# Mutational analysis of a nanobody designed against arsenate reductase

The starting design is a nanobody that lays all three of its CDR loops against a largely helical patch of arsenate reductase. All structures and outcomes described here come from computation rather than experiment.

Target sequence: MTITIYGIKSCSTMKKAFAKLDELGVNYDFHDYKKQGVDKESVQRWVKDVGIDKVLNKRGTTWRKLTDEQKQVADSDVDKAIDLLIENTSMIKRPIVEGELTNKNKPILLCGYDEAEFDTNFA

Starting nanobody: QVQLVETGGGLVQPGGSLRLSCTASGFDFEYYALNWVRQAPGKGLEWLSSIEAKGGDTLYADSVKGRFTISRDNAKNTLYLQMNSLQPDDTAVYFCAKMSLTVGGDGPGYWGQGTQVTVSS

This is the structural model for those sequences.
Amino acid sequence: MTITIYGIKSCSTMKKAFAKLDELGVNYDFHDYKKQGVDKESVQRWVKDVGIDKVLNKRGTTWRKLTDEQKQVADSDVDKAIDLLIENTSMIKRPIVEGELTNKNKPILLCGYDEAEFDTNFA
Amino acid sequence: QVQLVETGGGLVQPGGSLRLSCTASGFDFEYYALNWVRQAPGKGLEWLSSIEAKGGDTLYADSVKGRFTISRDNAKNTLYLQMNSLQPDDTAVYFCAKMSLTVGGDGPGYWGQGTQVTVSS
């Protein structure tokens, strides 16, 4: 079973995540939001598992440029929020790390980089 | 139109317990994190506890850890705060809150009118 890390390659947080997975000896595939986009089913799966607040990156300039109406929709209608993320992949949290550790039958879904969380889940 | 309505406050003696409820409408409740905050007389807002979507991880302020328990019932669109071992310093208006982003700020965004909790002999 392979771990997939989703994000944007040039982000400093992503560089830390790649380095940590390499240090821990984790085999992974990288999914680049900018090159490949993201399919609706993947975003739905993440949101259904951890909620929209953990998947939405509210710190970027894209979020700040949204109209008050678009923000209000994202705050209330989860399906519309998912559509907004697909249309604006920079608004998706990075990294998203998903998959299963084959030797432990352990499903993984991590949103954002936290060194201790990576250590706990992959060590 | 996000709406949050707090109930369950009242007068209680020191050492007593109360359970607050927050009934929510106007949003897909189970997919959003929720919070309890309070405002004591003459004081600013104090964050107390958070619960992640679908009843995941919980967090507590040190001032209430071990005494307060946050929970949610997604079938009833209701958030709860069980408050035990109440002390006079817990006297405040209690609000449930749902985060939203505004330009340049991280304030709660949406909250109700609150429910008064008074702890007195």

Numbering is sequential along each chain and follows no antibody scheme. In CDR1, Phe27, Asp28, Tyr31, Tyr32 and Ala33 span two target segments, around Ile52 and Ser76. In CDR2, Glu52 rests against target Lys54, while the binder's own Lys54 hydrogen-bonds to the backbone of target Lys48. In CDR3, Lys98, Ser100 and Tyr110 converge on target Asp75, and Leu101 touches target Lys58 and Trp63. Each trial mutates the baseline, the best binder so far.

## 1. Position 110

There is reason to expect that lysine in place of Tyr110 weakens binding. The tyrosine lies against target Asp75 and hydrogen-bonds to it, whereas the lysine finds no lasting contact. A complementary charge on a flexible chain appears to be a poor substitute for a well-placed phenol ring, and Tyr110 stays.

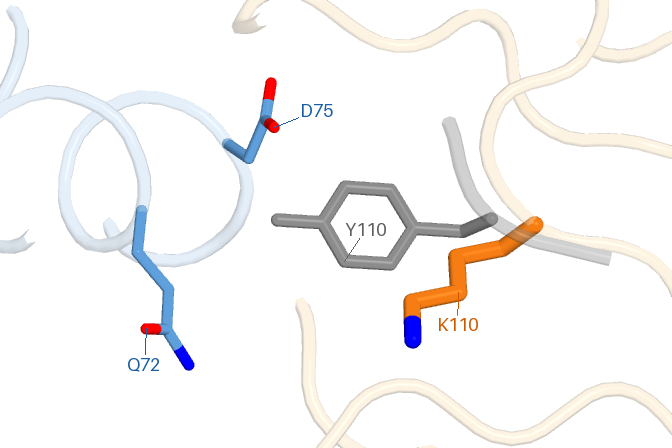
Lysine (orange) in place of Tyr110 (gray), with target Gln72 and Asp75 (blue). Dashes in these pictures mark polar contacts in a single prediction; the text follows the consensus of the predictions, so the two can differ.

## 2. Position 98

In silico, tyrosine in place of Lys98 should lower affinity. The hydrogen bond to the backbone of target Asp75 survives, but binder Ser100 loses its bond to that aspartate, and binder Glu52 and Leu101 part from target Lys54 and Lys58, respectively. The bulkier ring may shift how the loops sit. The baseline is unchanged.

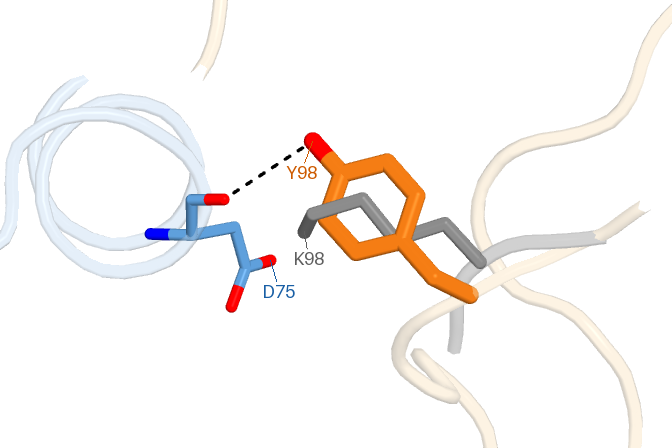
Tyrosine in place of Lys98, with target Asp75.

## 3. Positions 26 and 28

Swapped into the baseline, histidine in place of Gly26 and leucine in place of Asp28 are predicted to impair binding severely. Gly26 only grazes target Ser76, while Asp28 hydrogen-bonds to the backbones of target Ser76 and Val78. Leucine removes a negative charge near target Asp77, yet the variant cannot be placed reliably on the target. The pair is discarded, with neither mutation individually implicated.

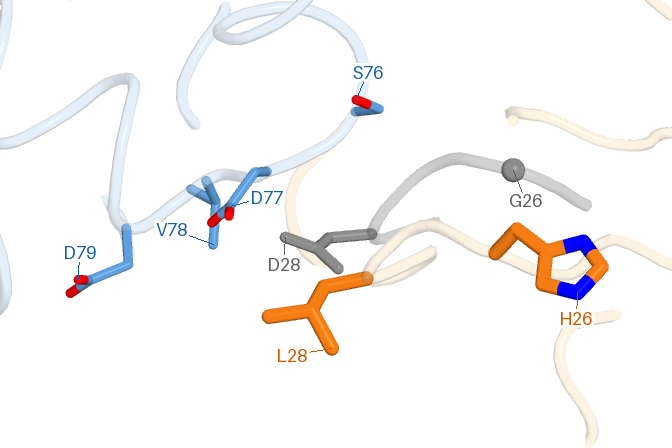
Histidine and leucine in place of Gly26 and Asp28, with target Ser76, Asp77 and Val78.

## 4. Positions 27 and 57

With tryptophan in place of Phe27 and serine in place of Asp57, the modelled complex shows impaired binding. In the baseline, Phe27 rests on target Ser76 and Asp57 just reaches target Lys54. A larger ring or a lost charge could be responsible, but the variant's orientation is too uncertain to say. Neither mutation is kept.

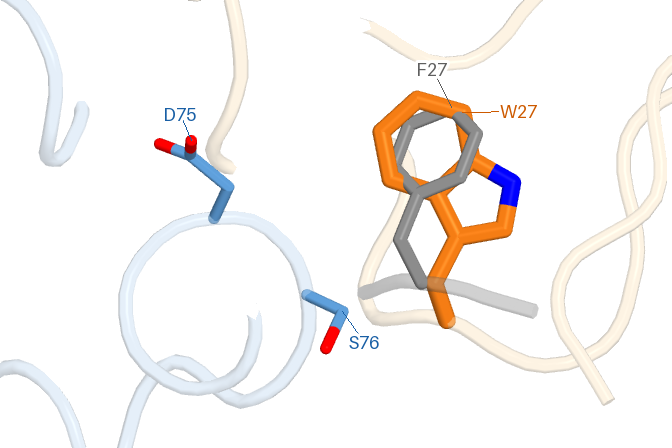
Tryptophan in place of Phe27, with target Asp75 and Ser76.

## 5. Positions 31 and 54

There is reason to expect that arginine in place of Tyr31, with glutamine in place of Lys54, makes binding much weaker. Tyr31 lies against target Lys48 and Val78 and pairs its backbone with that of target Ile52, while binder Lys54 bonds to the Lys48 backbone. Both mutations thus alter partners of one target lysine. No dependable binding geometry emerges, and the baseline stands.

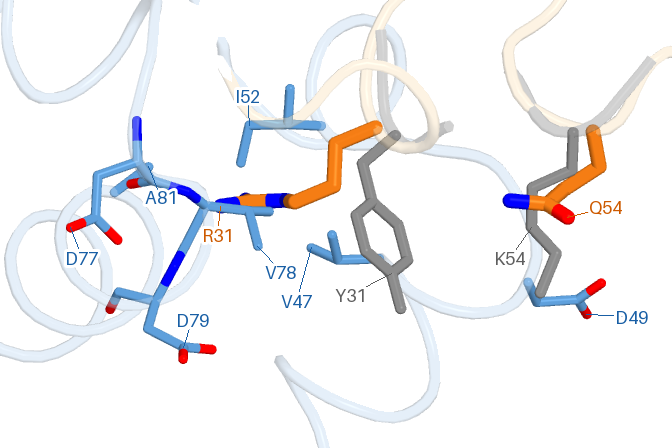
Arginine and glutamine in place of Tyr31 and Lys54, superimposed on the earlier pose, with target Val47, Asp49, Ile52 and Val78.

## 6. Positions 32 and 98

In silico, threonine in place of Tyr32 and tyrosine in place of Lys98 should lower affinity sharply. Tyr32 contacts target Ile52, Asp75 and Ser76 and hydrogen-bonds to the Ala74 backbone, next to the bond from binder Lys98 to Asp75. The new ring at position 98 apparently cannot make up for the one removed, although the model is too unsure to show why. Both mutations are dropped.

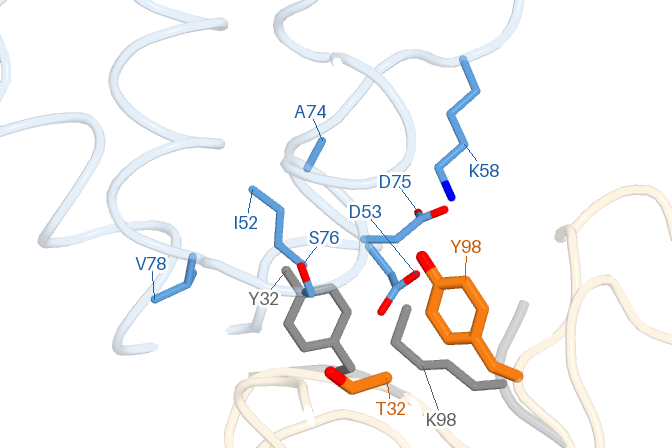
Threonine and tyrosine in place of Tyr32 and Lys98, superimposed on the earlier pose, with target Ile52, Ala74, Asp75 and Ser76.

## 7. Positions 28 and 32

Introduced into the baseline, tyrosine in place of Asp28 and asparagine in place of Tyr32 greatly impair predicted binding. The original residues together cover the target stretch from Ala74 to Val78. Adding bulk at one position and removing it at the other may spoil that fit, but there is no trustworthy structure to confirm this. The pair is set aside.

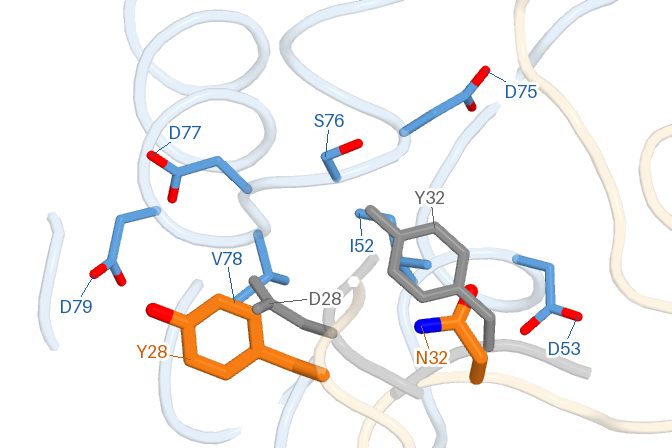
Tyrosine and asparagine in place of Asp28 and Tyr32, with target Ile52, Asp75, Ser76, Asp77 and Val78.

## 8. Position 100

With threonine in place of Ser100, the computed complex shows essentially unchanged binding. Both residues carry a hydroxyl, and both hydrogen-bond to target Asp75. The extra methyl group seems tolerated, even though binder Leu101 loses touch with target Lys58. The baseline keeps serine.

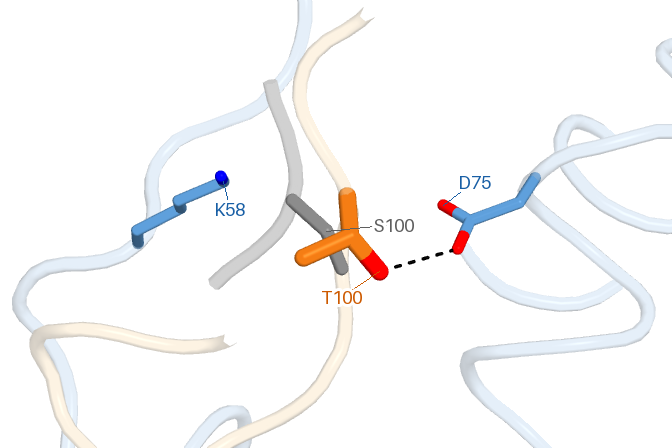
Threonine in place of Ser100, with target Lys58 and Asp75.

## 9. Position 32

There is reason to expect that threonine in place of Tyr32, now alone, makes binding far weaker. The nanobody has no well-defined placement, so this mutation suffices for a loss like that in trial 6. Threonine retains a hydroxyl but probably lacks the reach and flat surface with which tyrosine bridges target Ile52 and the Ala74 to Ser76 segment. Tyr32 remains.

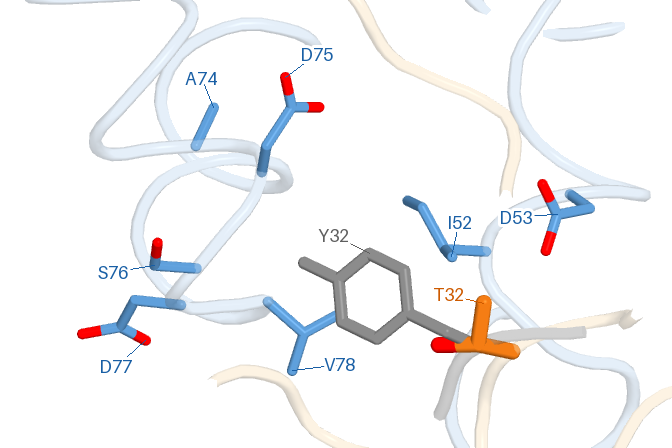
Threonine in place of Tyr32, with target Ile52, Ala74, Asp75 and Ser76.

## 10. Positions 26 and 27

In silico, threonine in place of Gly26 and leucine in place of Phe27 should reduce affinity greatly. Both original residues border target Ser76, with phenylalanine making the fuller contact. Glycine's backbone freedom or the aromatic ring may help shape CDR1, but the variant's contacts cannot be assigned with confidence. Neither mutation goes forward.

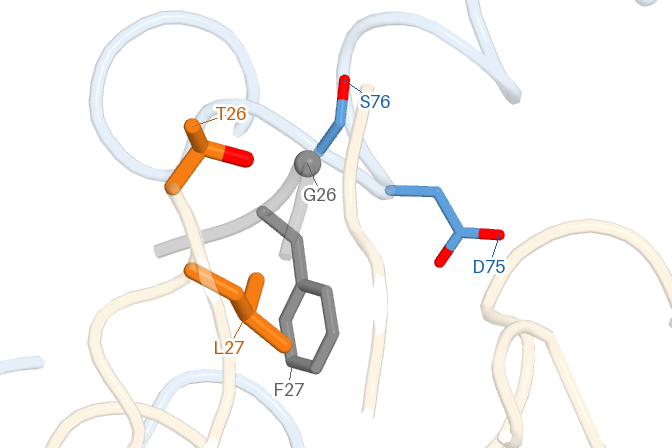
Threonine and leucine in place of Gly26 and Phe27, with target Asp75 and Ser76.

## 11. Position 55

Swapped into the baseline, arginine in place of Gly55 is predicted to boost binding. Glycine has no stable partner, whereas arginine forms a salt bridge with target Asp49, lies along Val50 and hydrogen-bonds to the Leu109 backbone. Its long chain and charged tip plausibly suit a surface with acidic and nonpolar groups side by side.

Nearby, binder Glu52 gains a salt bridge with target Lys54, and binder Lys54 trades its bond to target Lys48 for packing against Asp49 and Val50. Arg55 enters the baseline.

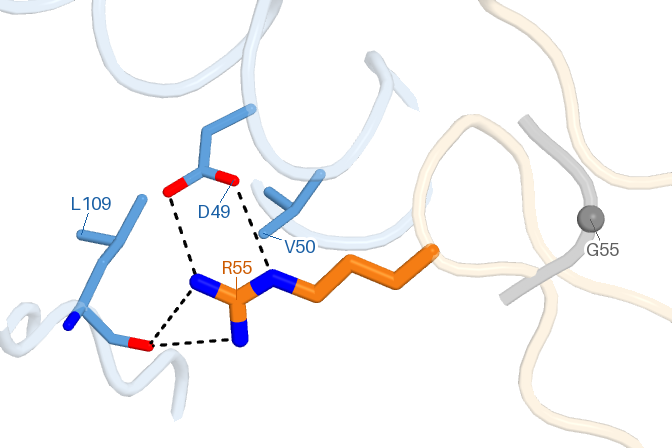
Arginine in place of Gly55, the old binder superimposed on the new pose, with target Asp49, Val50 and Leu109.

## 12. Position 102

With glycine in place of Thr102, the modelled complex binds about as well as before. Threonine leans on target Lys71, while glycine merely brushes target Trp63. Binder Tyr32 and Leu101 gain contact with target Ser76 and Ile52, respectively, which may offset the missing side chain. Thr102 is retained.

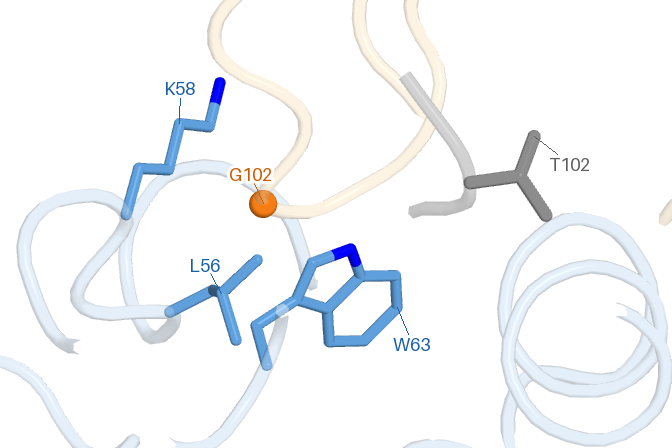
Glycine in place of Thr102, the old binder superimposed on the new pose, with target Leu56, Lys58 and Trp63.

## 13. Position 98

There is reason to expect that tyrosine in place of Lys98, on the Arg55 baseline, makes binding much weaker. As in trial 2, position 98 keeps its bond to target Asp75 while binder Ser100 loses its own. Binder Leu101 also gives up its backbone bond to Asp75 and its contact with target Leu56. New contacts from binder Tyr32 to target Asp75, Ser76 and Val78 apparently fail to compensate for a disturbed CDR3. Lys98 stays.

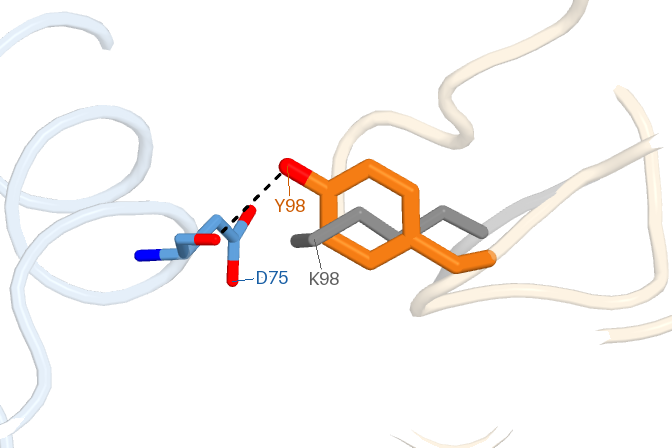
Tyrosine in place of Lys98, with target Asp75.

## 14. Position 31

In silico, threonine in place of Tyr31 should lower affinity steeply. In this baseline the tyrosine nestles against target Val47, Lys48 and Val78, and without it the binding mode is unresolved. Threonine, like arginine in trial 5, could in principle keep the backbone bond to target Ile52, so the aromatic surface is probably what matters. The mutation is discarded.

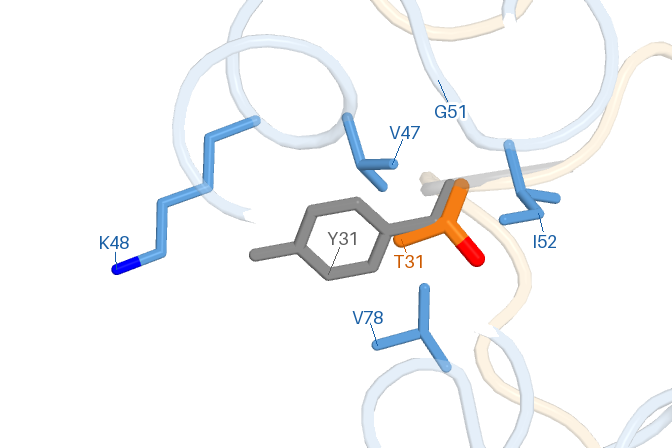
Threonine in place of Tyr31, superimposed on the earlier pose, with target Val47, Lys48, Ile52 and Val78.

## 15. Positions 26 and 54

Introduced into the baseline, alanine in place of Gly26 and leucine in place of Lys54 impair computed binding. Alanine skims target Ser76 as glycine does, and leucine keeps lysine's contacts with target Lys48, Asp49 and Val50. However, binder Arg55 loses its bond to the backbone of target Leu109. That loss, or the removal of a positive charge near Asp49, may contribute, though the mutations' effects cannot be separated. Neither is kept.

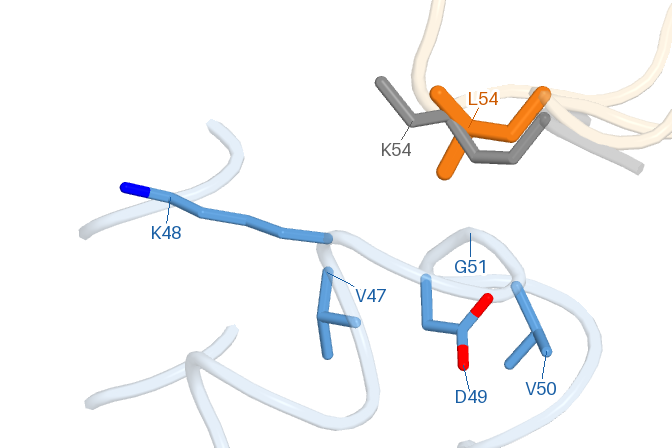
Leucine in place of binder Lys54, with target Lys48, Asp49 and Val50.

## 16. Positions 55 and 102

With histidine in place of Arg55 and aspartate in place of Thr102, the predicted complex shows severely impaired binding. Histidine keeps none of arginine's contacts with target Asp49, Val50 and Leu109, and the salt bridge from binder Glu52 to target Lys54 disappears. Asp102 stays against target Lys71, adding a salt bridge to it and contact with Trp63. The CDR2 losses seem to outweigh these gains, and the baseline stands.

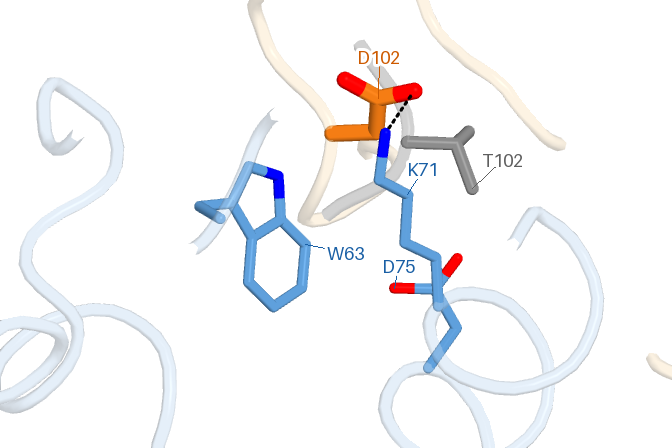
Aspartate in place of Thr102, with target Trp63, Lys71 and Asp75.

## 17. Positions 52 and 53

There is reason to expect that tyrosine in place of Glu52, with glycine in place of Ala53, makes binding stronger. Tyrosine gives up glutamate's salt bridge to target Lys54 but lies across both Asp53 and Lys54. Glycine, like alanine, only grazes target Val50 and Gly51. Binder Tyr32 gains packing against target Ser76 and Val78 and a bond to the Val78 backbone, while binder Lys54 leaves target Asp49.

The ring may offer a broader contact and glycine may help the loop accommodate it, but neither is tested alone. Both join the baseline.

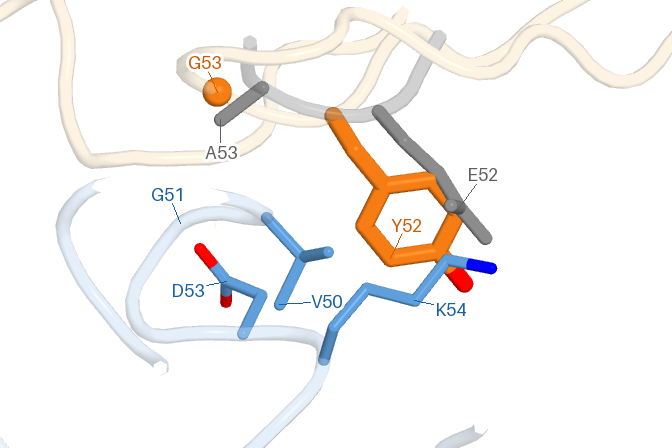
Tyrosine and glycine in place of Glu52 and Ala53, with target Val50, Gly51, Asp53 and Lys54.

## 18. Position 101

In silico, isoleucine in place of Leu101 should leave affinity about the same. The residue's backbone hydrogen bond to target Asp75 persists, and the new side chain adds packing against target Ile52, Leu56 and Ala74. The contacts do not explain why this brings no clear benefit. Leu101 remains.

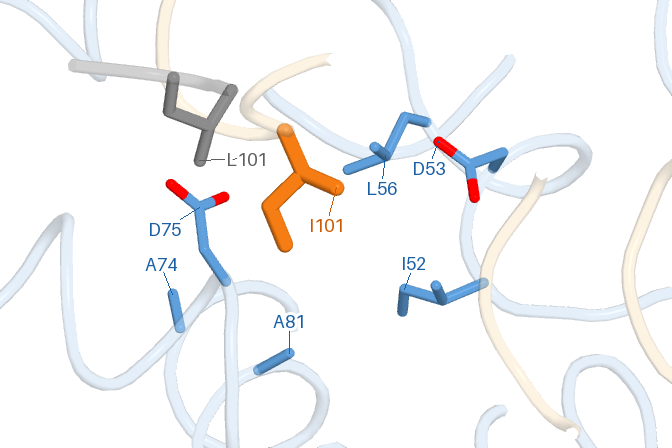
Isoleucine in place of Leu101, the old binder superimposed on the new pose, with target Ile52, Leu56, Ala74 and Asp75.

## The resulting design and the target's preferences

The best design carries tyrosine in place of Glu52, glycine in place of Ala53 and arginine in place of Gly55, all in CDR2. Its interface is confidently modelled, and it is predicted to bind far better than the starting nanobody.

Final sequence: QVQLVETGGGLVQPGGSLRLSCTASGFDFEYYALNWVRQAPGKGLEWLSSIYGKRGDTLYADSVKGRFTISRDNAKNTLYLQMNSLQPDDTAVYFCAKMSLTVGGDGPGYWGQGTQVTVSS

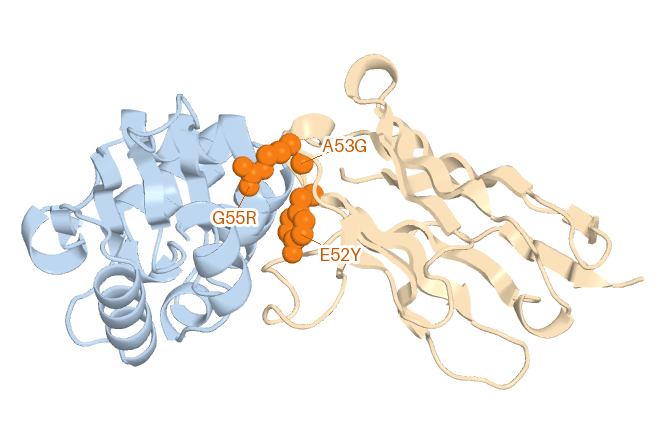
The final complex, with the target pale blue, the binder pale orange and the side chains that differ from the start as orange spheres.

In this model, binder Asp57 forms a salt bridge with target Lys54. Binder Arg55 lies near that same positive charge, rests on target Val50 and meets Asp49 backbone to backbone, so its salt bridge from trial 11 is not a constant feature.

The predictions favor tyrosines at binder positions 31 and 32, covering the target surface around Val47, Ile52 and Val78. They also favor hydrogen bonds to target Asp75 from binder Lys98, Tyr110, a small hydroxyl residue at 100 and the backbone at 101. In CDR2 they prefer arginine at 55 and tyrosine at 52 paired with glycine at 53. Position 101 accepts leucine or isoleucine, and 102 threonine or glycine.

They disfavor removing the rings at 31, 32 or 110, or placing tyrosine at 98. Binder Gly26, Phe27, Asp28, Lys54 and Asp57 also appear best preserved, although that inference rests only on paired mutations.